# Exploring a minibinder's interface with PA-I galactophilic lectin

The target is PA-I galactophilic lectin, a bacterial galactose-binding protein.

Target sequence: MAWKGEVLANNEAGQVTSIIYNPGDVITIVAAGWASYGPTQKWGPQGDREHPDQGLICHDAFCGALVMKIGNSGTIPVNTGLFRWVAPNNVQGAITLIYNDVPGTYGNNSGSFSVNIGKDQS

Starting design, an 86-residue minibinder: SAKEILKEAEKEVKKVIEEIAKKAKKKGEFTEEMKEELNKRLAEIYKKYGIEFAFKAIQKVLLKAPRLSMPLMTAIQKFLMRLFDQ

Folding the sequences together gives this model.
Amino acid sequence: MAWKGEVLANNEAGQVTSIIYNPGDVITIVAAGWASYGPTQKWGPQGDREHPDQGLICHDAFCGALVMKIGNSGTIPVNTGLFRWVAPNNVQGAITLIYNDVPGTYGNNSGSFSVNIGKDQS
Amino acid sequence: SAKEILKEAEKEVKKVIEEIAKKAKKKGEFTEEMKEELNKRLAEIYKKYGIEFAFKAIQKVLLKAPRLSMPLMTAIQKFLMRLFDQ
């Protein structure tokens, strides 16, 4: 099972993928591309390490990083990707990919990340 | 141990990226020759350590790296995408 797509930096709701994470699944994610939370400069999926956290949806990643939710989970850092990753207990459901920014501030964001997700053989 | 192997792979990846970044800075551009060197040296690390350690090592270096130029970072990201598609 695999998904490929774009995650727009200005999409506050996030990009719902076709991947449903089930208990025991092992997944690999790779992300690439360039996006901005406002400035003309762009950053990669690890975000801007120099920008302070002003109320980000994910406090465990820099502003402008790629993060995700699995079902109704809190936000989980993705950055440039995860290799053969297993979710914490009781985390399951659809994977949604989201640009890490402050709620209500997505309107001036630009760019996107290209993301691949696959379930690994376990 | 797997931690020691990952640290060794990370050191080799970091060395490749830093040396190419220094060459690009000195020349004032990231050339096609530097891109070919990057791809070749990362491929050698992949052959040496296998996909798991190479992939993890590259991701760890990118997460910790100083701000790399857009052309260099893009080349590294494309290398990772090719590894994933294998």
């Amino acid at each position: 099972m695999a998904w490929k797509g774009e995650v727009l930096a200005n999409n506050e709701a996030g990009q719902v993928t076709s991947i449903i994470y089930n208990p025991g699944d092992v997944i690999t994610i790779v992300a690439a591309g360039w996006a901005s939370y406002g400035p003309t400069q762009k950053w990669g999926p690890q975000g801007d390490r120099e920008h302070p956290d002003q109320g980000l949806i994910c406090h465990d990643a820099f502003c402008g990083a790629l993060v995700m939710k699995i079902g109704n989970s809190g936000t989980i850092p993705v950055n440039t990707g995860l290799f053969r990753w297993v979710a914490p207990n009781n985390v399951q459901g659809a994977i949604t990919l989201i640009y890490n920014d402050v709620p209500g501030t997505y309107g001036n964001n630009s760019g996107s990340f290209s993301v691949n997700i696959g379930k690994d053989q376990s | 141990s797997a931690k020691e192997i990952l640290k060794e792979a990370e050191k080799e990846v970091k060395k490749v990226i830093e040396e190419i970044a220094k060459k690009a800075k000195k020349k004032g551009e990231f050339t096609e020759e530097m891109k070919e060197e990057l791809n070749k040296r990362l491929a050698e690390i992949y052959k040496k350590y296998g996909i798991e350690f190479a992939f993890k090592a590259i991701q760890k270096v990118l997460l910790k790296a100083p701000r790399l130029s857009m052309p260099l970072m893009t080349a590294i990201q494309k290398f990772l995408m090719r590894l994933f598609d294998q």

All structures and changes in binding described here come from computation, not experiment.

The binder meets the lectin through helices 3 and 4 and their connecting loop. On helix 3, Glu52, Phe55 and Lys56 gather around target Phe83, while Gln59, Leu62 and Leu63 follow the target loop from Asn79 to Gly81. Binder Arg67, in the connecting loop, forms salt bridges with target Asp48 and Glu50. On helix 4, Met70, Met73 and Thr74 meet target Trp34, and binder Gln77, Met81 and Phe84 lie across target strands bearing Thr28, Val30, Ala32, Asn116 and Ile117.

Each variant makes one substitution in the template, the best binder design so far, and is compared with it.

## 1. Met70 to Trp

With Met70 changed to Trp, the variant ranks lower. The methionine, on helix 4, rests against target Trp34, whereas the variant cannot be placed reliably. A rigid indole may be too bulky for a spot that suits a flexible chain.

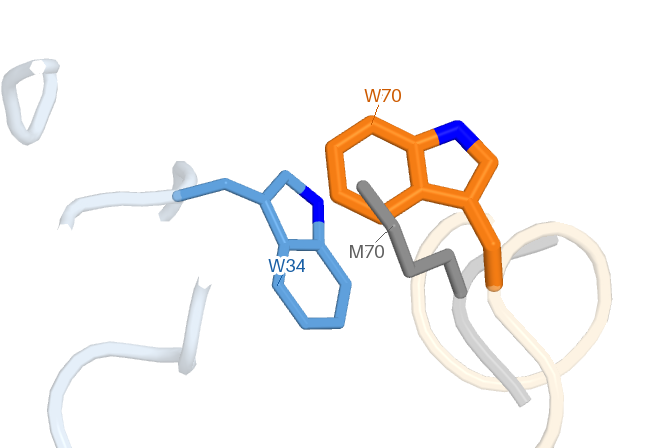
Met70 to Trp beside target Trp34, with the old side chain gray, the new one orange and the target blue. Throughout, dashed lines are the polar contacts of just the one model drawn; the text follows the consensus of the predictions, so the two can differ.

## 2. Met73 to Gln

Substituting Met73 to Gln is predicted to improve binding. On helix 4, glutamine preserves methionine's packing against target Trp34 and adds a hydrogen bond to target Gln46. Similar length with a polar tip probably lets it serve both neighbours. This variant becomes the template.

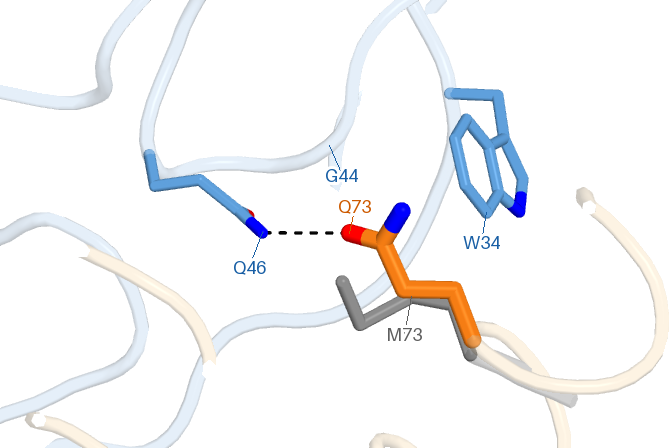
Met73 to Gln, with target Trp34, Gly44 and Gln46.

## 3. Arg67 to Pro

Arg67 to Pro gives a poorer predicted binder. In the current template this loop arginine has no lasting target contact, and proline makes none either. Binder Phe84 gains contact with target Gly118, but binder Gln77 loses its hydrogen bond to the target's Gly33 backbone. Proline may constrain the loop and shift helix 4.

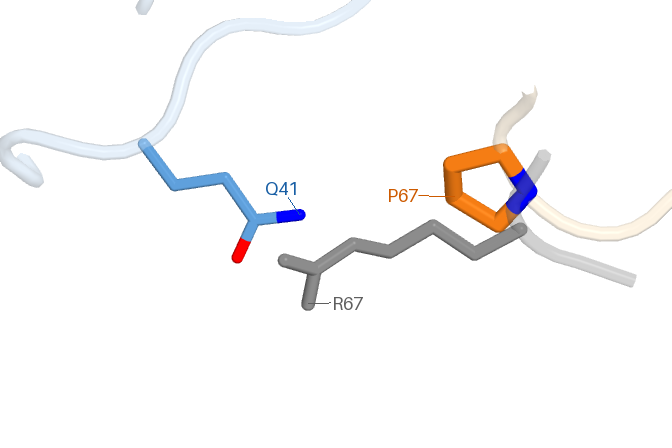
Arg67 to Pro, with target Gln41.

## 4. Arg67 to Leu

Changing Arg67 to Leu leaves the ranking about level. Leucine settles against target Trp43, and binder Lys64 gains a backbone hydrogen bond to target Arg49. These additions bring no clear advantage, so Arg67 stays, although its charge appears dispensable.

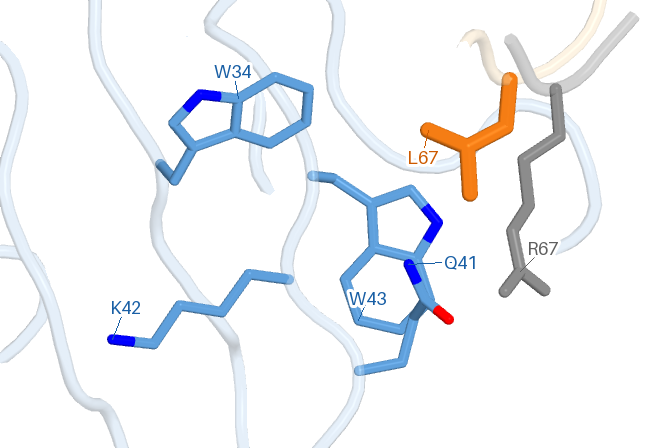
Arg67 to Leu, with target Trp34, Gln41, Lys42 and Trp43.

## 5. Ile51 to Val

Ile51 to Val makes little difference to predicted binding. Both side chains reach from helix 3 to target Phe83, suggesting that isoleucine's extra carbon contributes little. The template is unchanged.

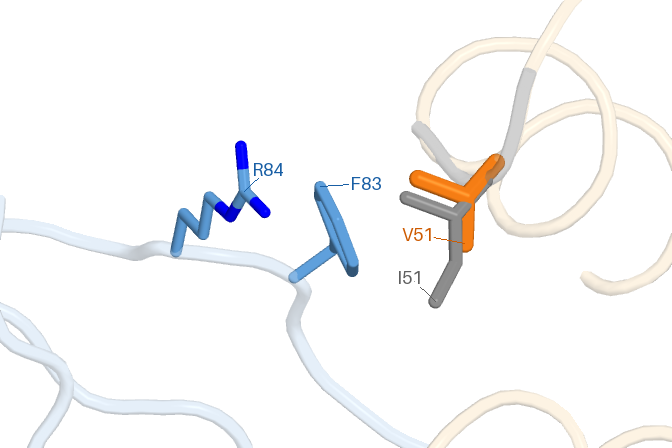
Ile51 to Val, with target Phe83 and Arg84.

## 6. Leu63 to Ile

The Leu63 to Ile variant ranks alongside the template. Leucine, on helix 3, only grazes target Gln46, Arg49, Phe62 and Asn79. Isoleucine packs against Asn79, and binder Lys64 gains a backbone hydrogen bond to target Arg49. This loosely fitted position seems to accept either branching pattern, and Leu63 stays.

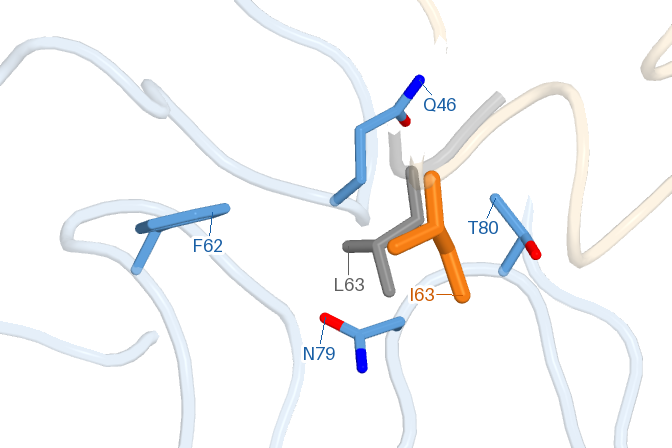
Leu63 to Ile, with target Gln46, Phe62, Asn79 and Thr80.

## 7. Phe55 to Tyr

Phe55 to Tyr is predicted to impair binding. The phenylalanine on helix 3 lies against target Val30 and Phe83, while the variant has no dependable bound arrangement. Burying a hydroxyl on this nonpolar patch could cost both space and hydrogen bonds to water.

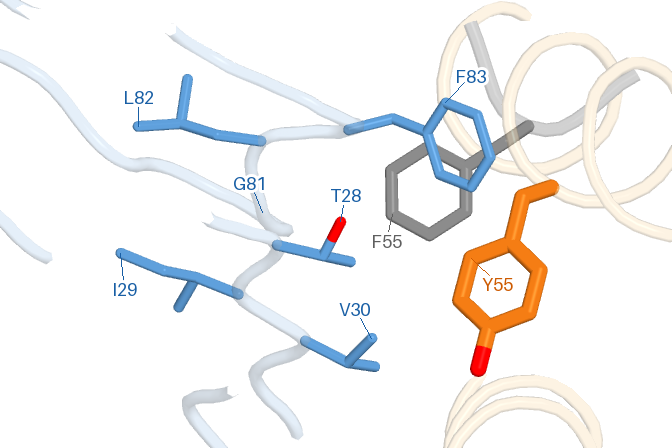
Phe55 to Tyr, with target residues including Val30 and Phe83.

## 8. Ala65 to Tyr

Predicted binding holds about steady when Ala65 changes to Tyr. The loop alanine has no persistent target contact in the template, and even the much larger tyrosine only brushes target Arg49. There appears to be little for a ring to grip, and the substitution is not kept.

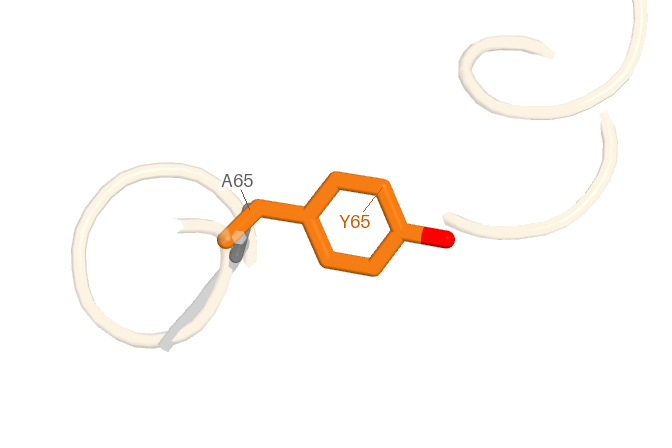
Ala65 to Tyr, with no target residue near enough to draw.

## 9. Gln77 to Glu

Gln77 to Glu ranks lower. On helix 4, both residues contact target Ala32 and hydrogen-bond to the Gly33 backbone. Binder Lys64 and Arg67 even gain hydrogen bonds to target Arg49 and Lys42, respectively, so the contacts do not explain the decline. One possibility is the cost of partly burying a charge.

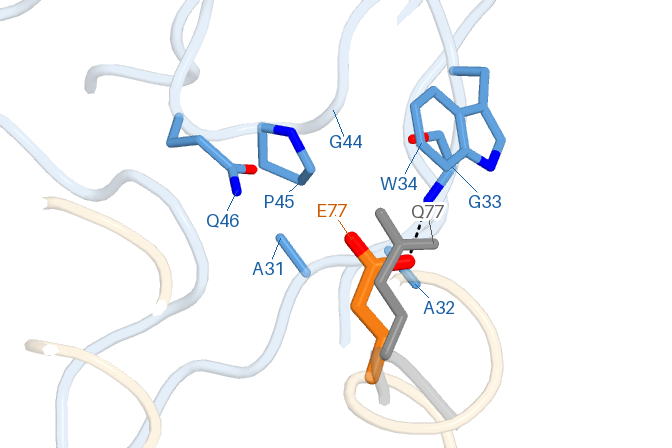
Gln77 to Glu, with target residues including Ala32, Gly33 and Trp34.

## 10. Glu52 to Ile

Changing Glu52 to Ile produces a much poorer predicted binder. The glutamate on helix 3 leans against target Phe83, but the variant's placement is too uncertain to assign contacts. An aromatic neighbour does not necessarily call for a hydrophobic residue, and isoleucine's branched shape may fit badly here.

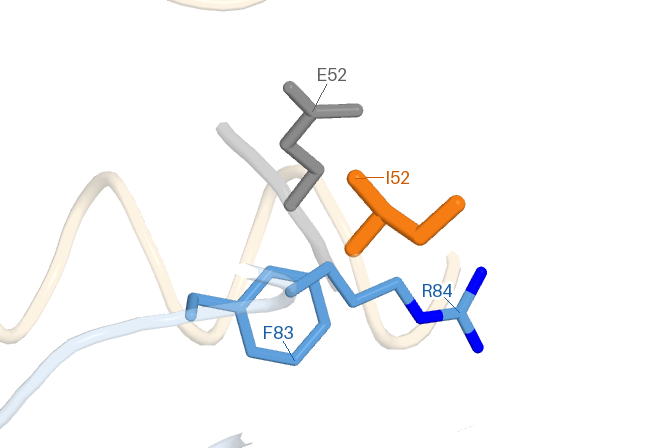
Glu52 to Ile, with target Phe83 and Arg84.

## 11. Gln77 to Ala

Gln77 to Ala is predicted to impair binding severely. No trustworthy complex emerges, and a methyl group cannot reproduce glutamine's hydrogen bond to target Gly33. Together with the glutamate result, this suggests that the position needs both reach and a neutral polar tip.

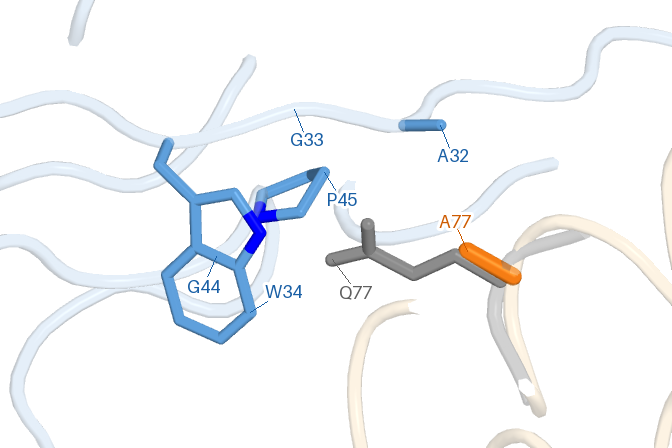
Gln77 to Ala, laid onto the earlier design's pose, with target residues including Ala32 and Gly33.

## 12. Thr74 to Met

With Thr74 changed to Met, the design ranks far lower. Threonine, on helix 4, hydrogen-bonds to target Trp34, whereas the variant finds no convincing position on the lectin. Either the missing hydroxyl or the added length could be responsible.

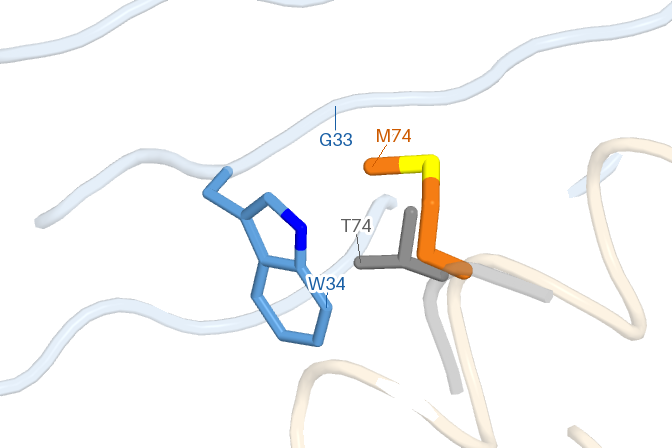
Thr74 to Met, with target Gly33 and Trp34.

## 13. Gln59 to Thr

Gln59 to Thr yields a much better predicted binder. Glutamine touches target Gly81 and hydrogen-bonds to its backbone. Threonine gives up that bond but packs against both Thr80 and Gly81 of the target, while binder Phe55 gains contacts with target Thr28 and Leu82. The shorter side chain may let helix 3 sit closer, with snug packing outweighing the lost bond. This variant, carrying Thr59 and Gln73, becomes the template.

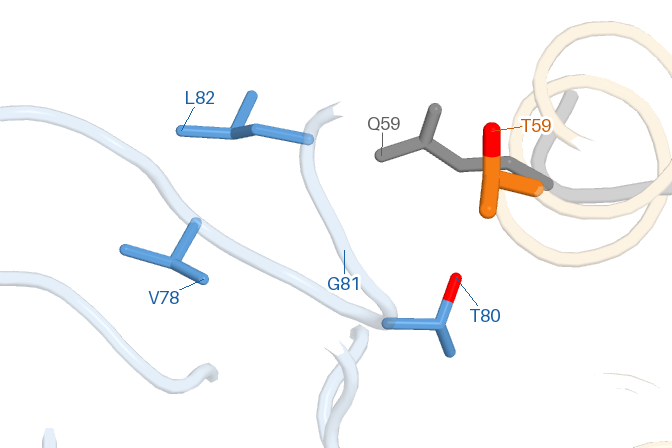
Gln59 to Thr, with target Val78, Thr80, Gly81 and Leu82.

## 14. Thr74 to Ile

Thr74 to Ile ranks far below the new template. Isoleucine still touches target Trp34 but cannot hydrogen-bond to it. Because it shares threonine's branching and fares badly, as methionine does, the small hydroxyl-bearing side chain is probably what matters.

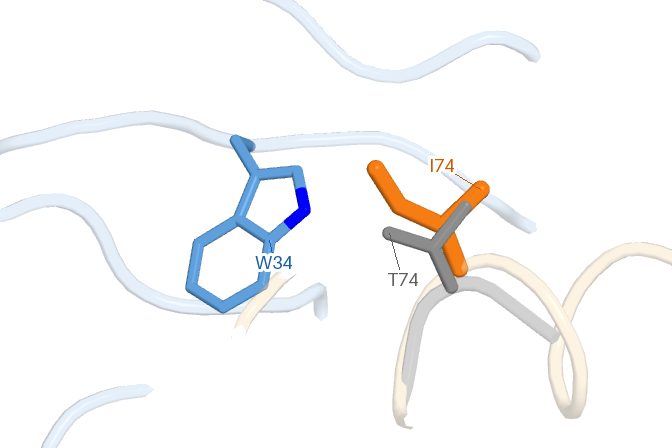
Thr74 to Ile, with target Trp34.

## 15. Glu52 to Ser

Substituting Glu52 to Ser is predicted to impair binding. Serine retains contact with target Phe83, and binder Leu80 gains packing against target Thr80, so the contacts offer no clear cause. Glutamate's length, charge or greater tendency to form a helix could explain its advantage over both serine and isoleucine.

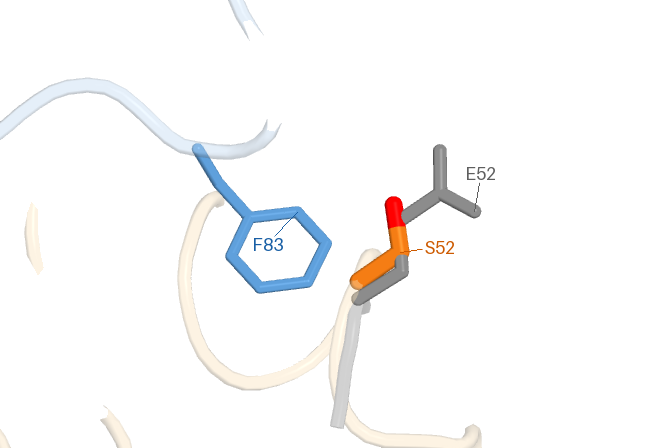
Glu52 to Ser, with target Phe83.

## 16. Leu63 to Glu

Leu63 to Glu makes a poorer predicted binder. In this template, leucine rests on target Phe62. Glutamate instead contacts target Asn79 and hydrogen-bonds to it. That bond may not repay the lost nonpolar packing and the cost of bringing a charge into the interface.

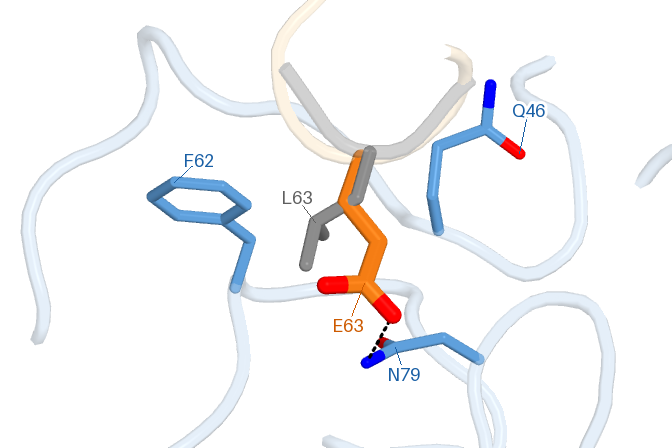
Leu63 to Glu, with target Gln46, Phe62 and Asn79.

## 17. Thr59 to Lys

When Thr59 changes to Lys, the variant ranks much lower. Lysine restores the hydrogen bond to the target's Gly81 backbone but loses packing against target Thr80, and binder Phe55 lets go of target Thr28 and Leu82. This return to the glutamine pattern supports the idea that long side chains here hold helix 3 away.

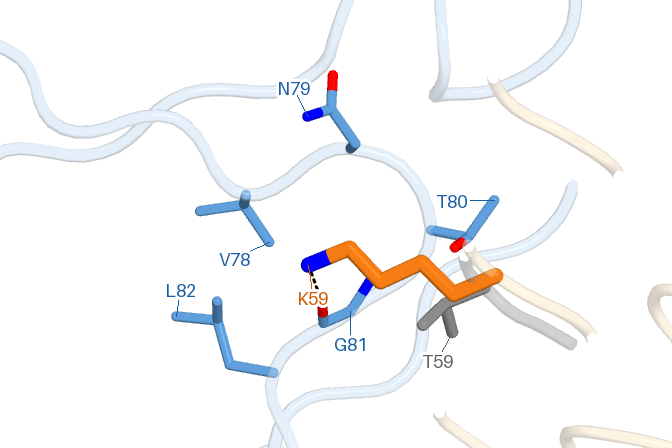
Thr59 to Lys, with target Val78 through Leu82.

## 18. Leu80 to Phe

Leu80 to Phe is predicted to impair binding greatly. Leucine, on helix 4, only skims target Val30 and Thr80, and phenylalanine packs against both. However, binder Phe84 loses contact with target Ile117, while binder Arg67 trades packing against target Gln41 for a salt bridge to target Glu50. The ring may act as a wedge, filling one gap while disturbing the wider fit.

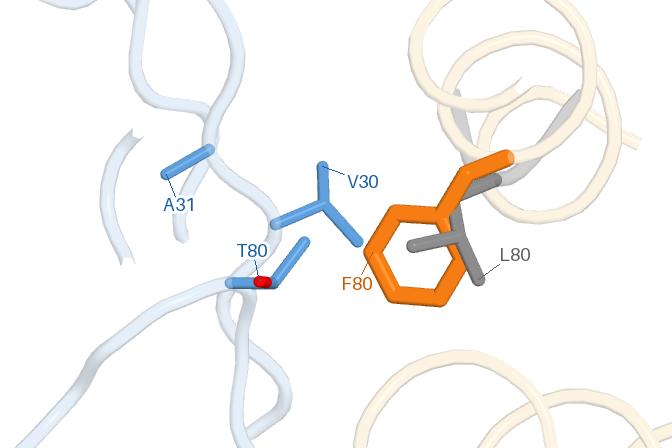
Leu80 to Phe, with target Val30, Ala31 and Thr80.

## 19. Leu63 to Tyr

Leu63 to Tyr gives a comparable predicted binder. Tyrosine keeps the contact with target Phe62 and also reaches target Asn79, while binder Arg67 again exchanges target Gln41 for a salt bridge to target Glu50. The position seems to tolerate varied uncharged, largely nonpolar side chains. The template keeps Leu63.

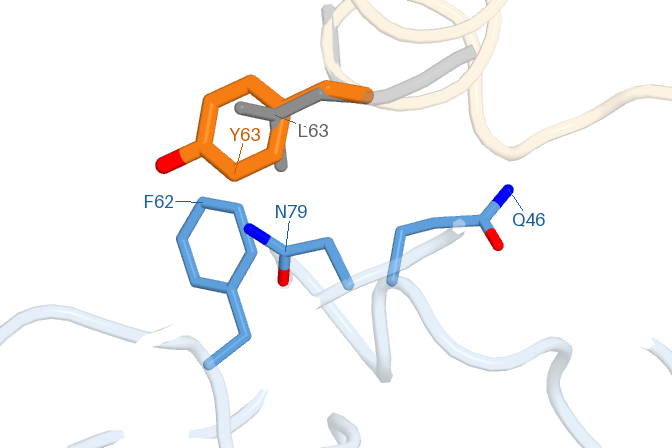
Leu63 to Tyr, with target Gln46, Phe62 and Asn79.

## The resulting design

The best design carries Met73 to Gln and Gln59 to Thr. It ranks far higher than the start, and its interface is predicted with confidence.

Final sequence: SAKEILKEAEKEVKKVIEEIAKKAKKKGEFTEEMKEELNKRLAEIYKKYGIEFAFKAITKVLLKAPRLSMPLQTAIQKFLMRLFDQ

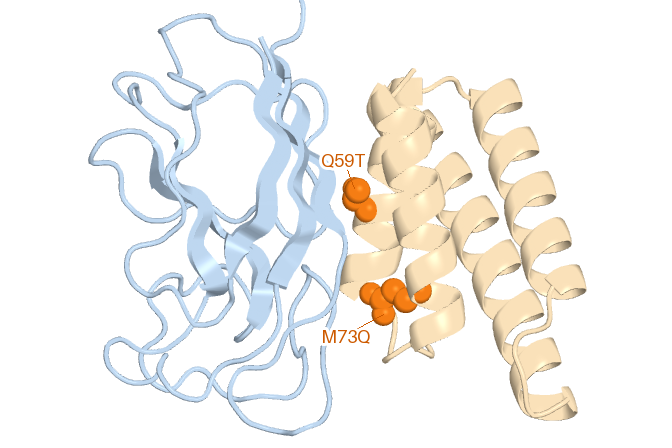
The whole final complex, with the target pale blue, the binder pale orange and side chains that differ from the start as orange spheres.

## What this target wants from a binder

On binder helix 3, the predictions favor close packing: Phe55 spread across target Thr28, Val30 and Gly81 through Phe83, a compact threonine at 59 against target Thr80 and Gly81, and glutamate at 52 beside target Phe83.

On helix 4, they favor neutral hydrogen-bonding side chains, pairing binder Gln73 with target Gln46, binder Thr74 with target Trp34, and binder Gln77 with the target's Gly33 backbone. The binder's flexible Met70 also rests on target Trp34. Its Met81 and Phe84 cover the target's strands, although no substitution tests them.

Binder positions 51, 63, 65 and 67 allow some variation, but the predictions disfavor glutamate at 63 and proline at 67. They also argue against large rings at 70 and 80, tyrosine at 55, long side chains at 59, isoleucine or serine at 52, nonpolar replacements at 74, and a negative charge or truncation at 77. Overall, they favor side chains that let both helices sit well over those that simply add a local contact.